The binder covered a surface of the bacterial asymmetrical bis(5'-nucleosyl)-tetraphosphatase made up of a strand rich in aromatic residues, the neighbouring loops and the start of a helix. The structures were predicted and every binding outcome was computed from them, with nothing measured.

Target sequence: MKDTAFGIIPFYQKNKDYYYLLIRHNAGHWAFPKGHQNLGETAIQTACREFVEETGLKDYKISSEISFIERYSFFSEGQLVEKTVEYFIAEVDNHSLVTIQKEEIQDFKWVSYNEALKLITFIECKELFVKIHQYITSL

Starting design, an 82-residue minibinder: MELPREEMEELYEKLNGTTITGEELYDILPDFGIRYENEDIGDDTEVTVSASLNEDSLTITITFEDEKGKEKVDSIPLELQN

The predicted pose of the binder on its target:
Amino acid sequence: MKDTAFGIIPFYQKNKDYYYLLIRHNAGHWAFPKGHQNLGETAIQTACREFVEETGLKDYKISSEISFIERYSFFSEGQLVEKTVEYFIAEVDNHSLVTIQKEEIQDFKWVSYNEALKLITFIECKELFVKIHQYITSL
Amino acid sequence: MELPREEMEELYEKLNGTTITGEELYDILPDFGIRYENEDIGDDTEVTVSASLNEDSLTITITFEDEKGKEKVDSIPLELQN
């Protein structure tokens, strides 16, 4: 079984340090906001819609010229699901205005790079995040 | 998915016959490289876990109630690593 989702790695910069938004999904893991495409949406449209729905953050600048692909397998309903998530990055202007969607998201945290590496639940997401951080800091 | 015998036995001992929360379940499984996701099991959801350990396999069975109070059953089939 195959599944595809689209998401955003949200960040802001303060005094040369980078901070990332992590959310705790209702399935118990810490990762980045993501969701499934509605009929007729592009990948970016999906990522943006899900980001606003899940976090309430409306003031951000998405980088549409680059994306990063996470691939992993997980167990659900007795089946191994092959998952692909395409992430875009977005610099957030008003990071203090997070309002999580309680129906899907249990908690959130703005964290430094090192704190994010500790908090992210799964190794595949950690490995992708290292590459994304390297990209963001090389700009 | 494959696990070494020692890890199957450890996972069996940790989970079989337990009643735990979703938070506890989601904390245990990644330590064994197992990625499990169920949107109906939140951190506060009570789950009953049983396990069946055979010569070359371990099956974890997770029983819980969904938001409507219906009993749901899920499973994680694992095989012995050579």

At the outset, binder R35 and E37 in strand 2 formed backbone hydrogen bonds with target F75, a residue also contacted by binder M1, I34, Y36, I76, P77 and L78. Binder helix 2 lay against target A27, G28 and F122. Each trial made substitutions in the incumbent, the best design so far, and was compared with it. Residues belong to the binder unless assigned to the target.

Trial 1 combined E37D and D74E. Besides its backbone pairing, E37 touched target H29 and F74, while D74 in strand 5 hydrogen-bonded to the backbone of target E77 and G78. Predicted affinity fell, and no reliable pose emerged. Both charges were preserved, so side-chain length may matter at one or both positions.

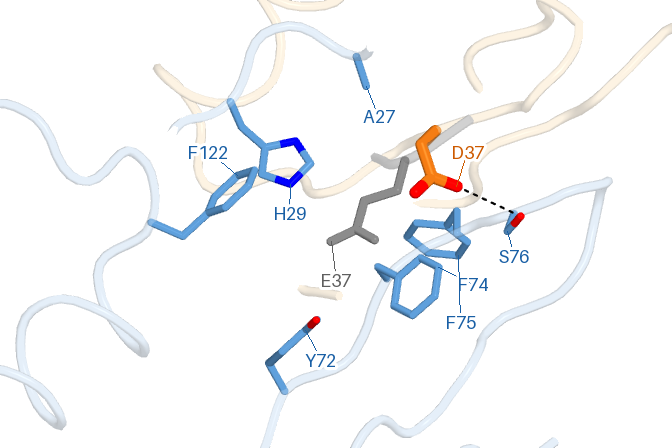
E37D is shown with the old side chain in gray, the new one in orange, and target residues including H29, F74 and F75 in blue. Each close-up shows one of several predicted models, with close polar atoms joined by dashes; only those that persist from model to model count as bonds in the text.

Trial 2 paired E37L, again beside target H29 and F74, with G42Y, at a loop glycine that grazed target N26. Predicted binding was weaker. The binder could not be placed with confidence, leaving no contacts to explain the loss.

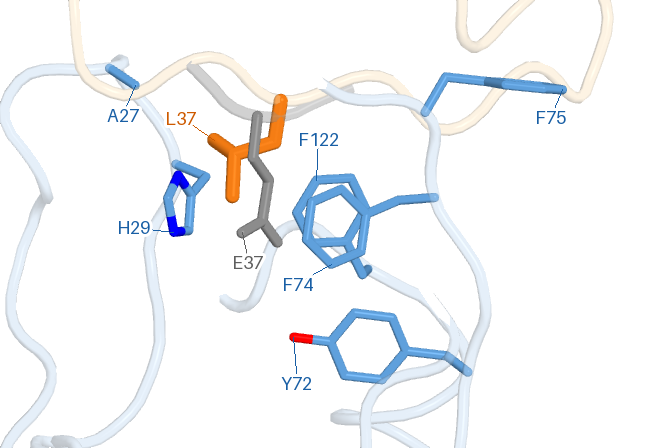
E37L is shown with target residues including H29, F74 and F75.

Trial 3 made G42K alone, at the same glycine near target N26. Predicted affinity rose, and the substitution was kept. K42 rested against target N26, while E37 gained contact with target A27 and the D43 backbone hydrogen-bonded to target Q106. The long lysine side chain probably supplied contact surface that glycine lacked.

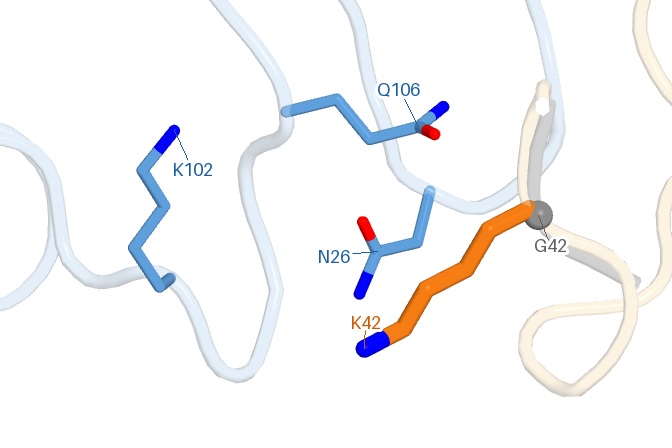
G42K is shown with target N26, K102 and Q106.

Trial 4 introduced P30Y and L80V. P30 in helix 2 touched target F122, whereas L80 had no consistent partner. The variant was superior by the score and became the incumbent. Y30 kept the contact, although the salt bridge from R35 to target E70 disappeared, as did the recent gains at E37 and D43. Aromatic packing or removal of a helical proline may have helped, but L80V could also have contributed.

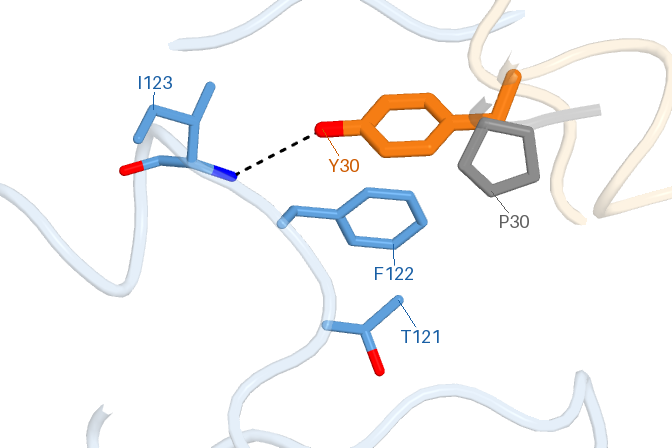
P30Y is shown with target T121, F122 and I123.

Trial 5 made R5Y in helix 1, where the arginine had no stable contact with the target. Predicted affinity was essentially unchanged, and the incumbent stayed. The tyrosine also found no partner, consistent with a position outside the interface.

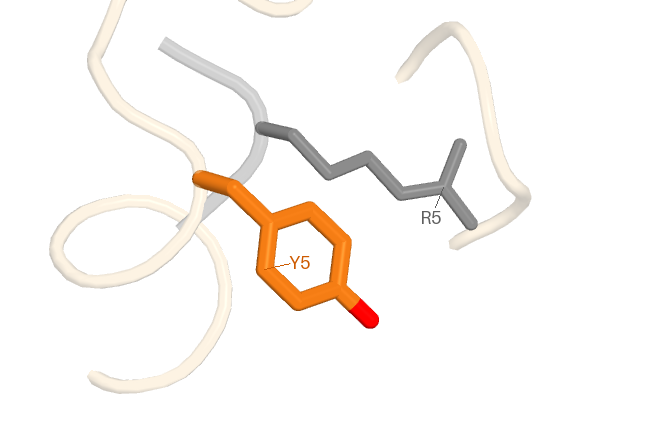
R5Y is shown, with no target residue near enough to draw.

Trial 6 altered strand 5 with D74H and I76M. D74 hydrogen-bonded to the backbone of target G78, and I76 lay against target F75. Predicted affinity decreased sharply. H74 touched target E77 but lacked the hydrogen bond, and although M76 still reached target F75, P77 no longer did. Either the lost bond or disturbed packing could account for the decline.

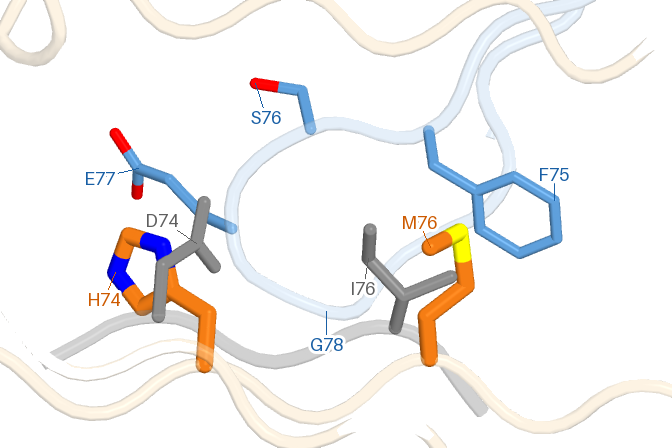
D74H and I76M are shown with target F75, S76, E77 and G78.

Trial 7 combined M8L in helix 1 with D66L in strand 4, where neither original residue steadily engaged the target. Predicted binding was stronger, and both were carried forward. The leucines made no lasting target contact either, so the interface did not explain the gain.

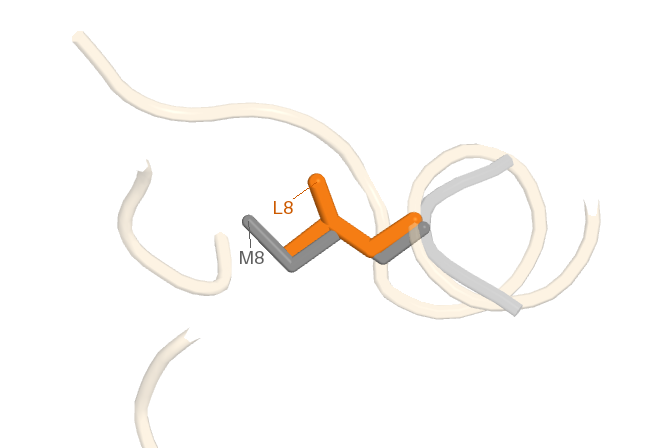
M8L is shown, with no target residue near enough to draw.

Trial 8 made R35K. The arginine lay against target Y72, F74 and F122 and formed a salt bridge with target E124. The variant was inferior by the score. Lysine retained these interactions and the backbone pairing, and Y26 and E37 even gained contacts, so no lost interaction accounted for the result. Arginine's flat guanidinium group may suit these aromatic surroundings better than an amine of equal charge.

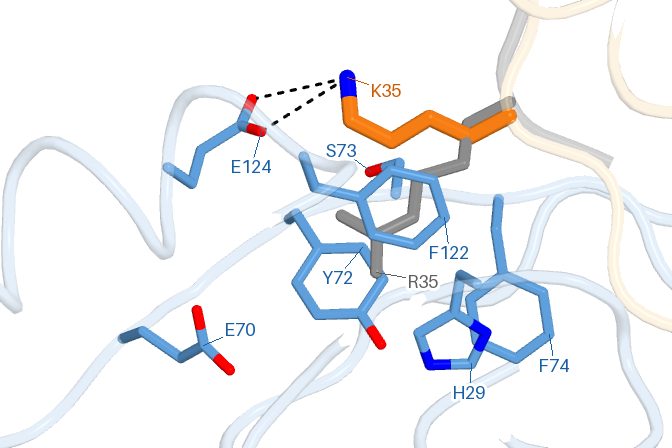
R35K is shown with target residues including Y72, F74, F122 and E124.

Trial 9 introduced I34W and D74R. I34 touched target F75 from a loop, and D74 bonded to the backbone of target G78. Predicted affinity fell steeply, and no dependable pose was found. Tryptophan may have crowded the site, or arginine may have failed to replace aspartate as a hydrogen-bond acceptor.

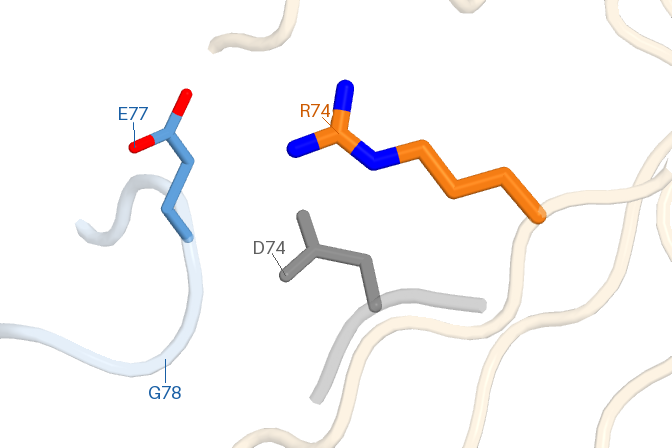
D74R is shown with target E77 and G78, with the variant laid onto the earlier design's pose.

Trial 10 paired E37L with L78Y. E37 contacted target H29 and F74, and L78 in strand 5 contacted target F75. Predicted binding was much weaker. L37 kept its backbone pairing and added contacts with target A27, S76 and F122, but Y78 only brushed target F75. Poorer packing there, or loss of the glutamate, may have outweighed the additions.

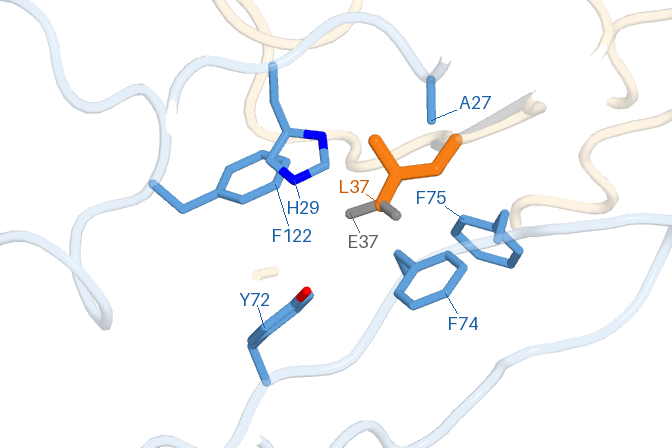
E37L is shown with target residues including A27, H29, F74 and F122.

Trial 11 made E39A and P77F. Loop residue E39 lightly touched target N26 and A27, while P77 sat against target F75 and G78. Predicted affinity decreased greatly. A39 remained marginal and F77 scarcely reached target F75, although E37 and D74 gained hydrogen bonds. The compact proline plausibly fitted where a phenyl ring could not, though its effect was not isolated.

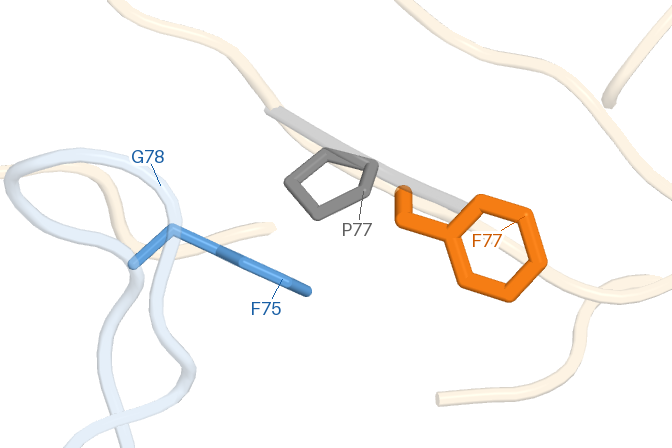
P77F is shown with target F75 and G78.

Trial 12 combined Y30M and K42S. In the incumbent, Y30 contacted target F122 and hydrogen-bonded to the backbone of target I123, and K42 lay against target N26. Predicted affinity fell. M30 kept the packing without the bond, and S42 hardly met target N26. The missing hydroxyl at position 30, the shorter reach at 42, or both were likely responsible.

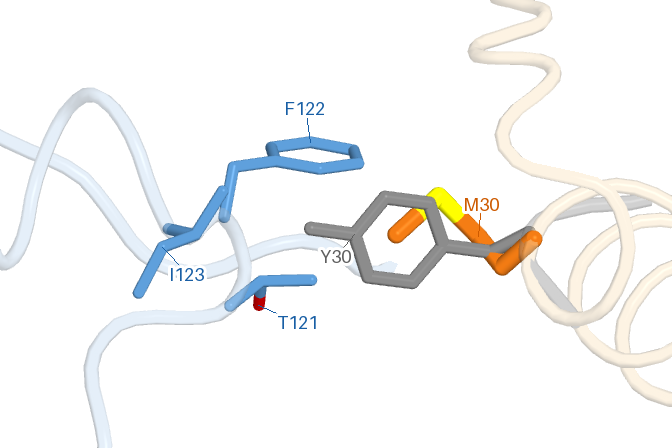
Y30M is shown with target T121, F122 and I123.

Trial 13 introduced Y36F and D43A. Y36 in strand 2 touched target F75, and loop residue D43 formed a salt bridge with target R24. Predicted affinity increased greatly, and both substitutions were kept. F36 held its contact, while A43 paired its backbone with target N26 and nestled against target A27. E23 took over the salt bridge, D74 regained its bond to the backbone of target E77, and E37 left target H29. Alanine may have let the loop settle closer, and phenylalanine may have suited its nonpolar neighbours, but the two effects could not be separated.

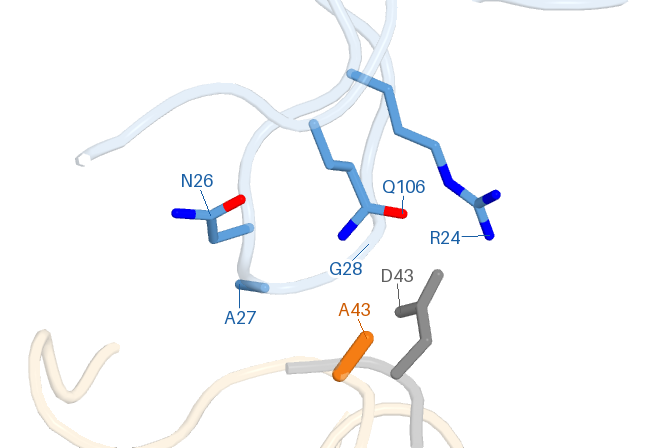
D43A is shown with target R24, N26, A27, G28 and Q106.

Trial 14 paired E37G with P77F. E37 touched target F74 and bonded to the backbone of target F75, and P77 contacted target F75 and G78. The variant was far inferior by the score, and its placement was uncertain. Glycine may have loosened strand 2, and P77F had already featured in a large loss.

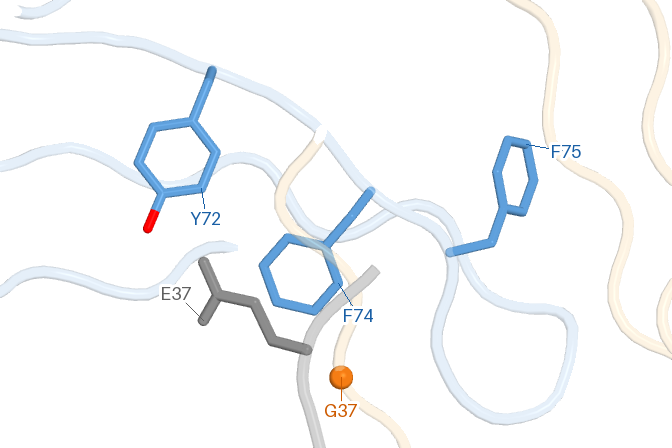
E37G is shown with target Y72, F74 and F75.

Trial 15 made R35Y and S75E. R35 spanned the aromatic patch and formed its salt bridge with target E124, while S75 in strand 5 paired its backbone with target G78. Predicted binding was much weaker. E75 kept that pairing, and Y35 kept the aromatic contacts and added target S73, but offered target E124 a hydrogen bond in place of the salt bridge. Loss of the positive charge was a plausible cause, as was the new negative charge at position 75.

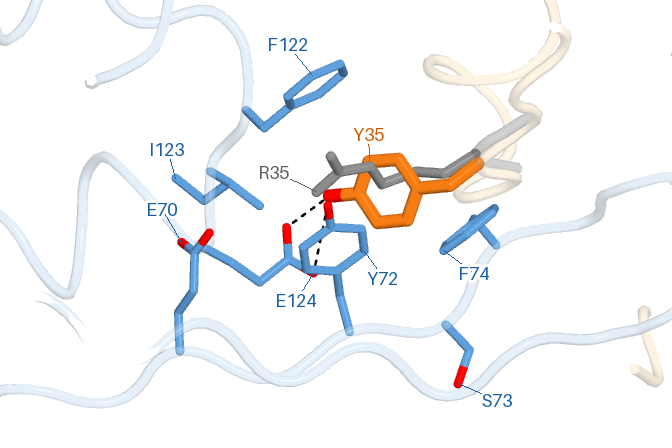
R35Y is shown with target residues including Y72, S73, F74, F122 and E124.

Trial 16 introduced Y30V and F36V. Y30 engaged target F122 and I123, and F36 rested on target F75. Predicted affinity fell sharply. V30 still touched target F122 but lost the bond to target I123, and V36 only grazed target F75. Valine was probably too short to replace one or both rings, despite a new hydrogen bond from R35 to target Y72.

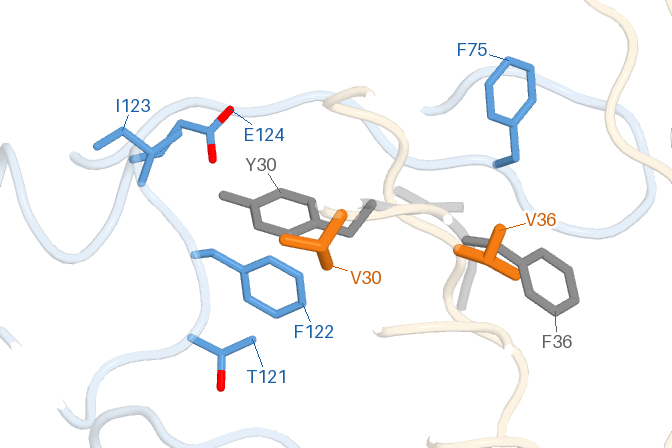
Y30V and F36V are shown with target residues including F75, F122 and I123.

Trial 17 combined R35W and E37W, at the residues that touched target F74 and paired with the backbone of target F75. Predicted affinity decreased steeply, and no credible pose was obtained. The bulky rings may have obstructed strand pairing, and tryptophan could not supply the salt bridge to target E124.

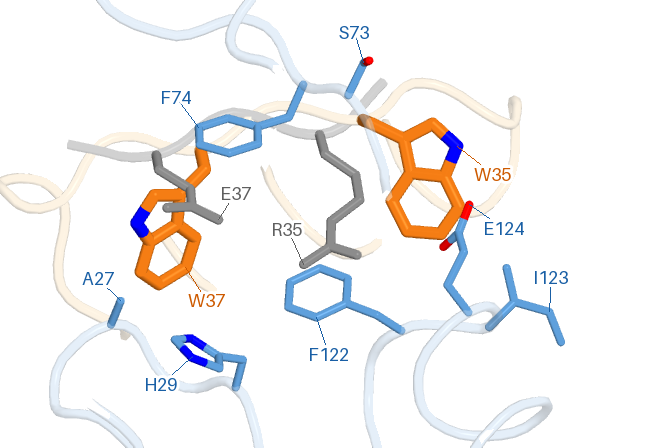
R35W and E37W are shown with target residues including H29, F74, F122 and E124.

The best design was that of trial 13, carrying M8L, P30Y, Y36F, G42K, D43A, D66L and L80V. It was far superior to the start by the score, and its interface was predicted with confidence.

Final design: MELPREELEELYEKLNGTTITGEELYDILYDFGIRFENEDIKADTEVTVSASLNEDSLTITITFELEKGKEKVDSIPLEVQN

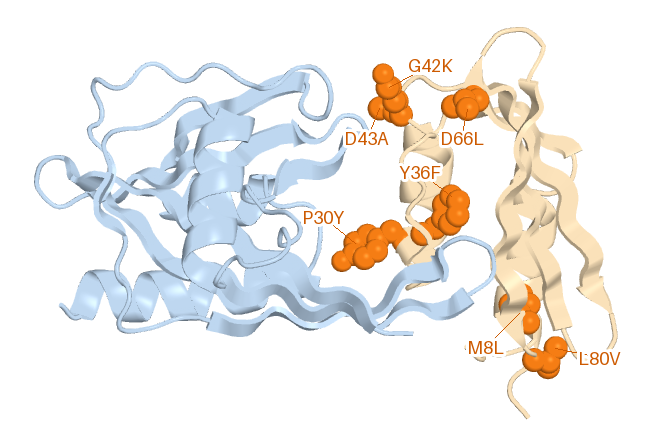
The final complex is shown with the target in pale blue, the binder in pale orange, and side chains that differ from the start as orange spheres.

Overall, the predictions favored a binder that paired its backbone with target F75 through positions 35 and 37 and surrounded that residue with nonpolar side chains: M1, I34, F36, I76, P77 and L78. At position 35, between the target's aromatic patch and its E124, they preferred arginine even to lysine, and at 42 they preferred lysine to glycine against target N26. On the less direct evidence of paired substitutions, they favored tyrosine at 30 for target F122 and I123, glutamate at 37, a small alanine at 43 with E23 serving target R24, and aspartate at 74 for the backbone of target E77 and G78. The same kind of evidence argued against larger aromatic residues at 34, 35, 37, 77 and 78, against valine in place of the rings at 30 and 36, and against replacing E37 or D74.